The target is a DUF2147 domain-containing protein from Pseudomonadota.

Target sequence: MKKHLLTALLVCATLPALAAPKDTVVRHFTAFSSDGENGWRAVIRNNRIELETIKGNEYHRRIPVKRLAYAKGVEFTGKTRFGEVTLNINSQRCRDHNGRMNEFTAKLYYRGKVVKGCAVRGAYGHAPT

Starting minibinder: QRERRRRLAYNGKKELKKMLKEAGIPYKSITLWYTDDGELIALIVFPNGKTITATIFPTPDGDDVSMYFNYDDNDDDLKSIMRRLFRRRQ

Here is the predicted structure of the unmutated complex.
Amino acid sequence: MKKHLLTALLVCATLPALAAPKDTVVRHFTAFSSDGENGWRAVIRNNRIELETIKGNEYHRRIPVKRLAYAKGVEFTGKTRFGEVTLNINSQRCRDHNGRMNEFTAKLYYRGKVVKGCAVRGAYGHAPT
Amino acid sequence: QRERRRRLAYNGKKELKKMLKEAGIPYKSITLWYTDDGELIALIVFPNGKTITATIFPTPDGDDVSMYFNYDDNDDDLKSIMRRLFRRRQ
């Protein structure tokens, strides 16, 4: 009798904990290619994306993006002169081409292509001197 | 309109110089001009006389710069320069 009530309370307590809001939201990211050959880099900072692509010969310092968060990750969508860019970041560990483990996986959808990479929290811009 | 073009040229030249400096790439000169179609072009001349151009344009909201680079991609020196420009890490 008391054990059934305690069990029910524990189940209810676990349900609220599963639905509890996140206290910390990662809003800044640095994403980069993971294969070493198709170099790309994207930095999310202040609702902007800084985008570099070697094959596109493109550098975009700050493109406005819209953030869409979902259970397993986040997407950032913006536009350049050459079309829509989407950066998808997922909460899954990612091994880069140097064998290092990174906190997130990343996919860059741009100009009709999808390229894979890794991401970390925090915005690493071009080196300020 | 005129101030907007001046600001883009100033910001674009400054950012391009910063990119080259951070990559450790020496250059002889950087010259900017507007085409008749309103495009901002930068010509980068390197010490060996080889060149790269960049088309500089504002981001969609007008607050920052974007660049598209043109170079002879059969030239190994210029290919190396482009890789160094995009490999810089912060």

Nothing here has been measured in a lab: the structures and all effects on binding are a model's predictions.

Q: The binder's loop residue Asp64 forms salt bridges with the target's Arg61 and Arg62. What does D64Q do?

A: It is predicted to weaken binding sharply, so the starting design remains the baseline. The mutant cannot be placed reliably on the target. Glutamine is polar but neutral, which suggests that the negative charge is what counts beside these arginines.

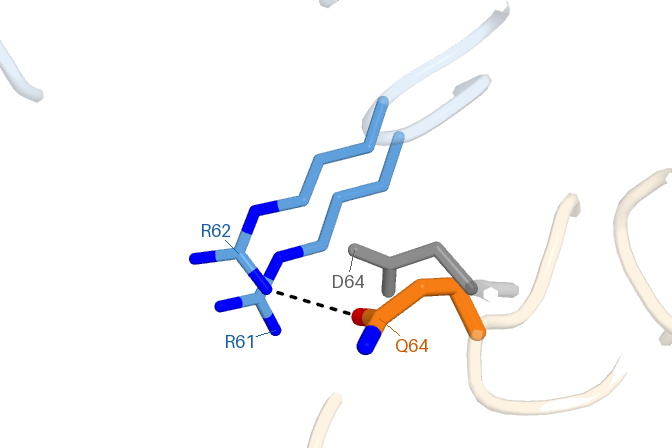
D64Q near the target's Arg61 and Arg62, with the old side chain in gray, the new one in orange and target residues in blue. Here and below, any dashes link polar atoms that lie close in one sampled model; only those that persist from model to model count as bonds in the text.

Q: Phe69, on the binder's fourth strand, rests against the target's Asn57, and their backbones hydrogen-bond. How does F69D fare?

A: Predicted binding is greatly reduced, and the mutation is dropped. No dependable complex emerges. Aspartate is a poor strand former and is costly to bury, so it may disturb both the backbone pairing and the packing around it.

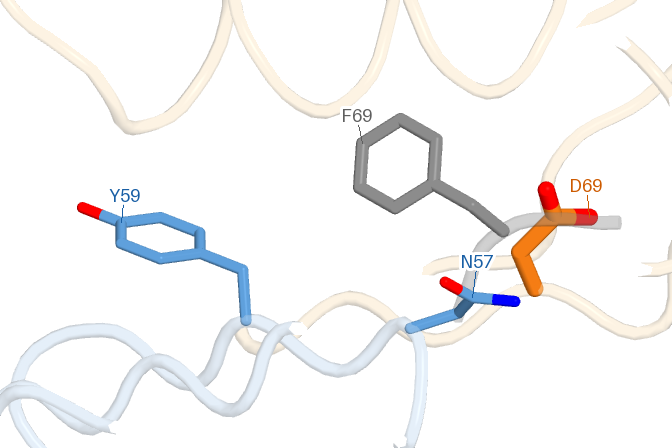
F69D with the target's Asn57 and Tyr59.

Q: Glu22, in the binder's first helix, has no lasting contact with the target. What comes of E22P?

A: Predicted binding is essentially unchanged, and the baseline keeps Glu22. The proline only grazes the target's Thr129. Proline often disrupts helices, but this spot seems to tolerate it.

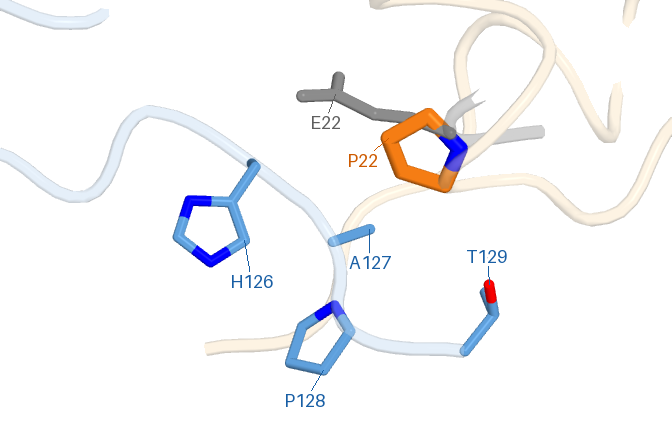
E22P beside the target's His126, Ala127, Pro128 and Thr129.

Q: Next door in that helix, Ala23 also lacks a steady target partner. What about A23G?

A: This mutation is predicted to strengthen binding and joins the baseline. Gly23 makes no steady contact either, and the binder's Arg88 loses its contact with the target's His126. The contacts do not explain the gain.

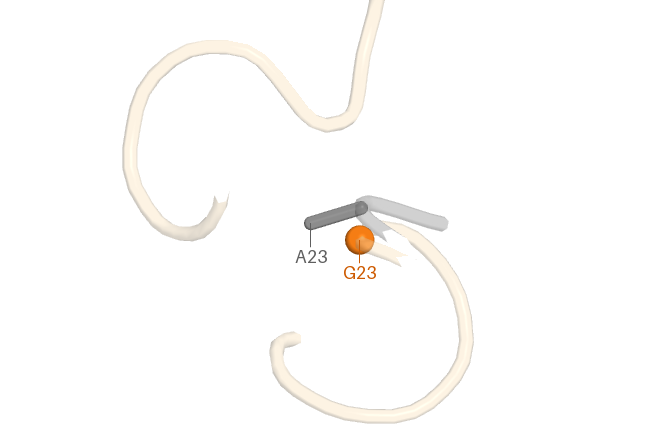
A23G, with no target residue near enough to be drawn.

Q: In the new baseline, the binder's Phe69 still lies against the target's Asn57 and bonds to it through the backbone. What happens with F69S?

A: Predicted binding falls steeply, so Phe69 stays. The model finds no trustworthy arrangement of the two chains. Since neutral serine fails as aspartate does, the likelier problem is the loss of a large, hydrophobic side chain that suits a strand.

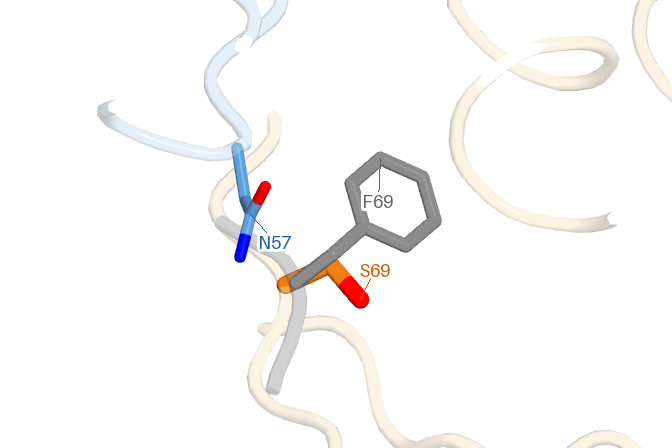
F69S next to the target's Asn57.

Q: In the binder's loops, Pro60 brushes the target's Ile63, Lys79 and Thr80, while Phe86 sits against the target's Glu52, Ile54 and Asn57. How do P60F and F86T do together?

A: The pair is predicted to weaken binding severely and is discarded. There is no reliable bound structure to inspect. Removing proline may loosen its loop, and threonine covers less surface than phenylalanine, but either mutation could be responsible.

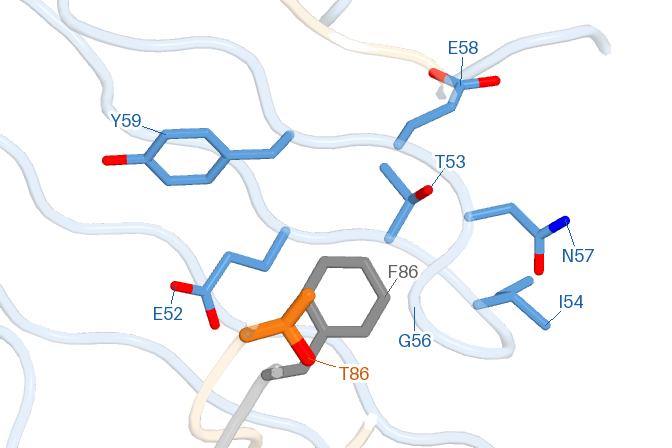
F86T among target residues including Glu52, Ile54 and Asn57.

Q: Ser66, on the binder's fourth strand, touches the target's His60 and hydrogen-bonds to it. What is the effect of S66V?

A: Predicted binding is much reduced, and the baseline stands. How this design would dock is uncertain. Valine usually suits strands, but it has no hydroxyl to offer the histidine, and its branched side chain may crowd the site.

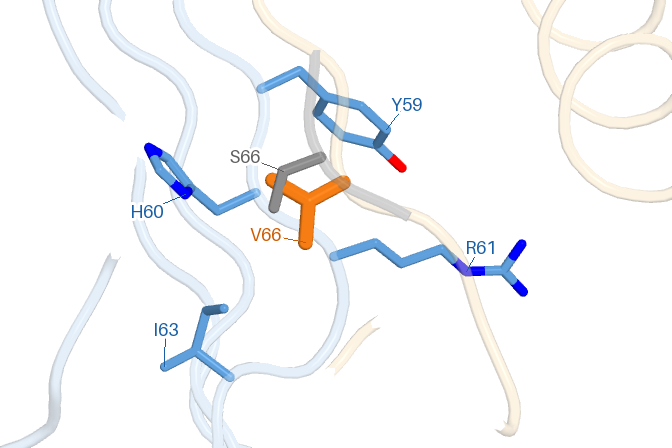
S66V with the target's Tyr59, His60, Arg61 and Ile63.

Q: Arg88, in the binder's tail, now makes only glancing contact with the target's Glu52. Where does R88W lead?

A: Predicted binding is improved, and R88W is carried forward alongside A23G. The tryptophan settles against the target's Gly39, Trp40, Arg41 and Ile54. Its broad ring probably buries surface that the arginine left unused, and it can lie along the target's Arg41 without charge repulsion.

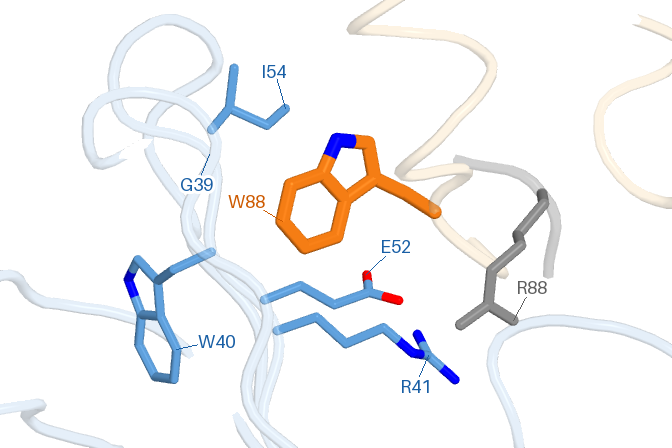
R88W with the target's Gly39, Trp40, Arg41, Glu52 and Ile54, the old binder overlaid on the new pose.

Q: The binder's Ser66 retains its hydrogen bond to the target's His60. What does S66Y do?

A: It is predicted to weaken binding drastically, so serine is kept. No convincing complex forms in the model. Tyrosine has a hydroxyl, but holds it much farther from the backbone. Together with S66V, this suggests that the site needs a small side chain with a hydrogen-bonding group close in.

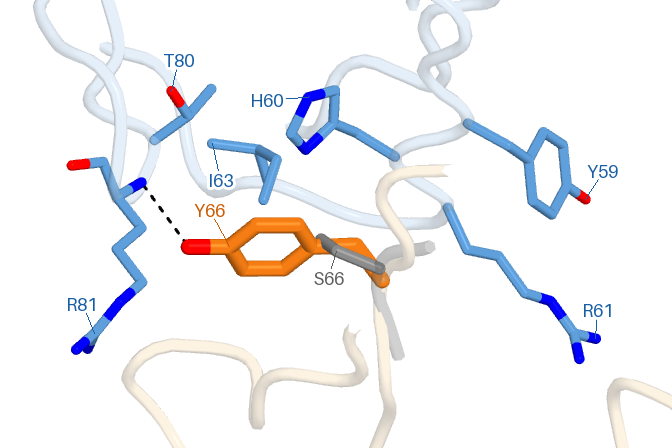
S66Y amid target residues including His60, Ile63, Thr80 and Arg81.

Q: The binder's loop residue Asp61 forms a salt bridge with the target's Arg48 and leans on its Pro64. How does D61M turn out?

A: Predicted binding drops a long way, and the mutation is left behind. Met61 still touches the target's Pro64, but the salt bridge is gone. Hydrophobic contact apparently cannot make up for the lost charge pairing.

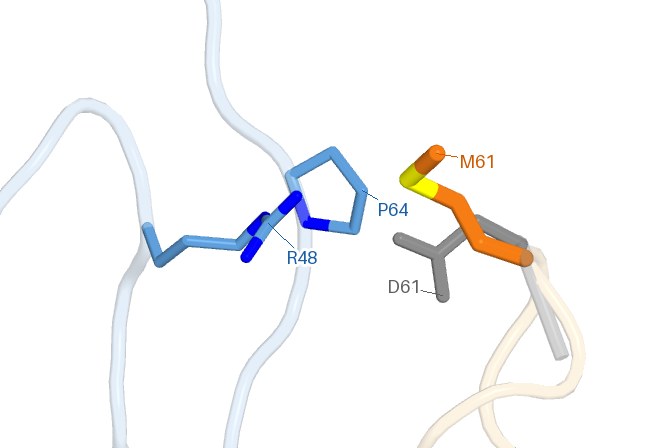
D61M near the target's Arg48 and Pro64.

Q: Met19, in the binder's first helix, contacts the target's Tyr59, and the binder's Phe86 now lies across the target's Glu52, Ile54, Asn57, Glu58 and Tyr59. What follows from M19A with F86R?

A: Predicted binding is heavily reduced, and neither mutation is kept. The binder has no well-defined position on the target. Alanine shortens one hydrophobic side chain and arginine replaces another with a charge, so lost packing is a plausible cause. Both designs that remove Phe86 fare badly, though neither changes it alone.

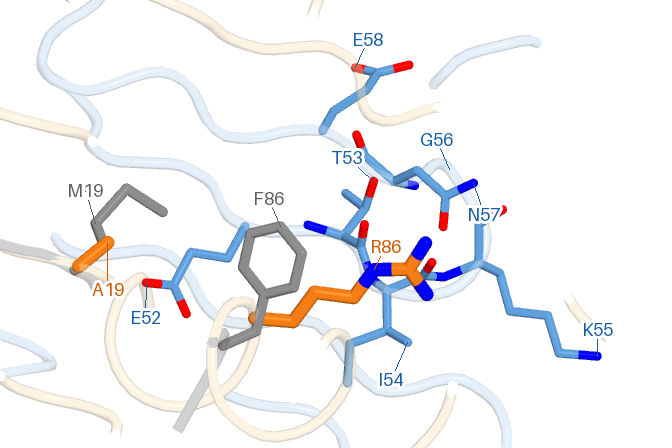
The F86R and M19A design overlaid on the earlier pose, with target residues Glu52 through Glu58.

Q: On the binder's fourth strand, Val65 touches the target's Arg61 and pairs with its backbone, while Ser66 bonds to the target's His60. What if V65A and S66A are combined?

A: The design is predicted to bind far more weakly, leaving the baseline as it is. Its docking is unresolved. Alanine favors strands less than valine does and lacks serine's hydroxyl. Small size alone may therefore be insufficient at position 66, although V65A could also account for the loss.

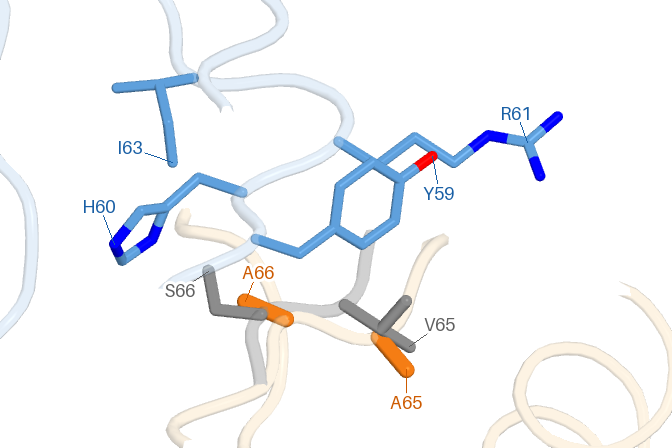
V65A and S66A with the target's Tyr59, His60, Arg61 and Ile63.

Q: Tyr68, on the same binder strand, contacts the target's Asn57, Glu58 and Phe82, whereas Met82, in the binder's second helix, has no regular target partner. What do Y68K and M82Q bring?

A: Together they are predicted to strengthen binding, and both enter the baseline. Lys68 keeps the contact with the target's Phe82 and hydrogen-bonds to the backbone of its Gly56, despite sitting near the like-charged target residue Arg111. Gln82 reaches the target's Asn57. Elsewhere, the binder's Arg83 meets the target's Ile54, and the binder's Phe69 gives up a hydrogen bond to Asn57 while keeping the backbone pairing. The new contacts may outweigh those lost, but neither mutation can be credited separately.

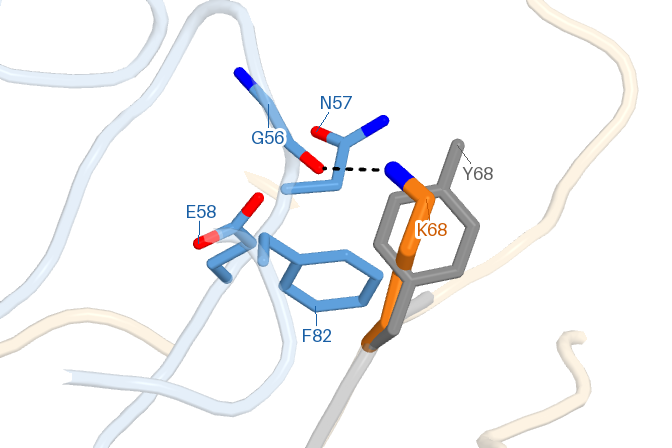
Y68K with the target's Gly56, Asn57, Glu58 and Phe82.

Q: Met67, also on the binder's fourth strand, meets the target's Tyr59 through both packing and backbone pairing. What is the result of M67N?

A: Predicted binding is sharply reduced, so Met67 stays. The backbone hydrogen bond survives, but the packing against Tyr59 disappears. The binder's Glu15 and Val65 also stop packing against the target's Arg61, and new contacts elsewhere, including one from the binder's Lys68 to the target's Glu58, do not compensate. The paired strands seem to need a hydrophobic side chain here.

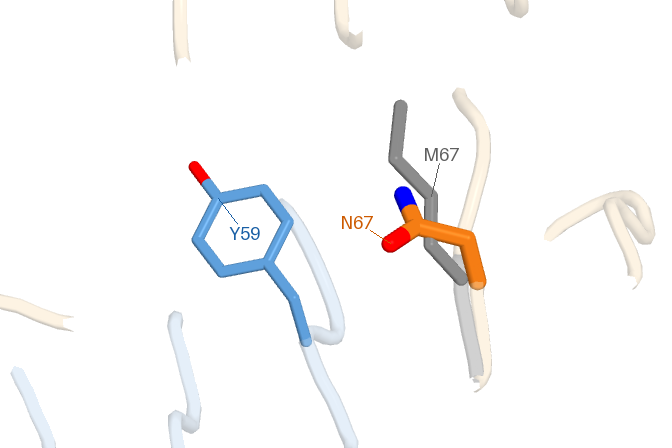
M67N beside the target's Tyr59.

Q: Arg2, at the start of the binder's first helix, makes no consistent contact with the target. What does the charge reversal R2E do?

A: It leaves predicted binding about the same and is not adopted. Glu2 likewise has no steady partner, which probably explains the tolerance. The contact between the binder's Arg83 and the target's Ile54 is lost at little apparent cost.

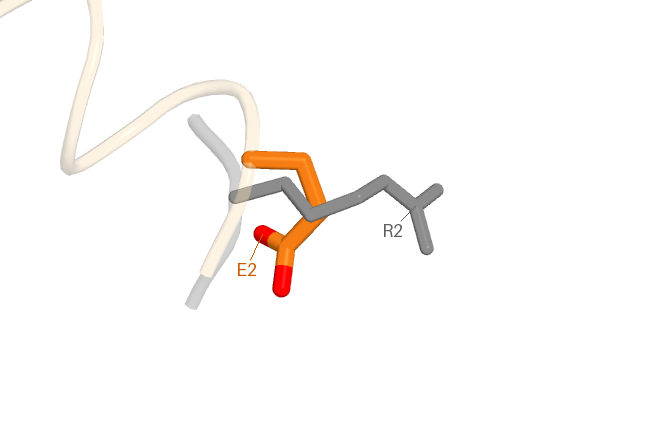
R2E, with no target residue close enough to appear.

Q: On the binder's third strand, Thr55 skims the target's Arg81, and Phe57 nestles against the target's His60, Arg81 and Phe82. How do T55Q and F57I fare?

A: They are predicted to weaken binding greatly, and both are dropped. Gln55 has no stable target contact, while Ile57 reaches Arg81 and Phe82 but no longer His60. The salt bridge from the binder's Glu39 to the target's Arg81 also goes, although the binder's Gln82 and Arg87 gain hydrogen bonds. Isoleucine may fill this site less well than an aromatic ring, but T55Q could contribute too.

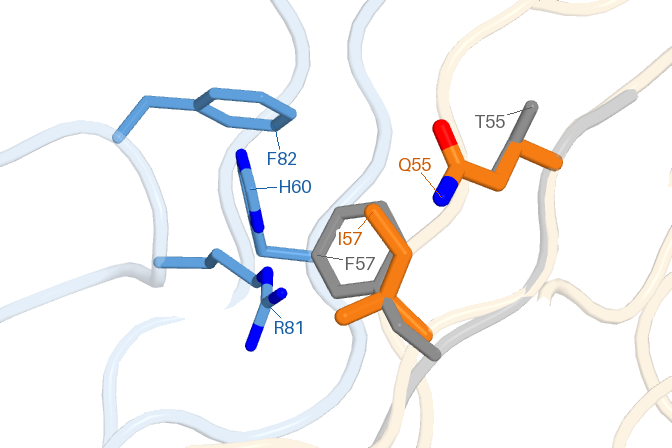
T55Q and F57I with the target's His60, Arg81 and Phe82.

The best design overall carries A23G, Y68K, M82Q and R88W, and its predicted binding is greatly improved over the start.

Final sequence: QRERRRRLAYNGKKELKKMLKEGGIPYKSITLWYTDDGELIALIVFPNGKTITATIFPTPDGDDVSMKFNYDDNDDDLKSIQRRLFRWRQ

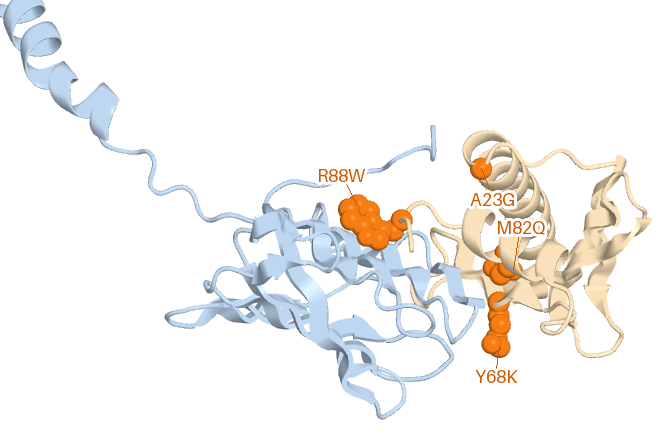
The whole final complex, with the target in pale blue, the binder in pale orange and side chains that differ from the start as orange spheres.

The predictions favor a binder whose fourth strand pairs, through positions 65, 67 and 69, with the backbone of the target's Arg61, Tyr59 and Asn57. That strand does best with hydrophobic Met67 and Phe69, and with small, polar Ser66 facing the target's His60. The preceding binder loop needs negative charge, with Asp61 meeting the target's Arg48 and Asp64 its Arg61 and Arg62.

Around this core, the predictions favor a binder tryptophan at 88, which ends up against the target's Phe32 and Arg41, along with the binder's Lys68 and Gln82 as a pair and, for unclear reasons, Gly23. The binder's Met19, Phe57, Val65 and Phe86 also look worth keeping as hydrophobic contacts, though that evidence comes from double mutations. The changes to avoid are neutralizing either loop aspartate, putting small polar residues at 67 or 69, and replacing Ser66 with something bulkier.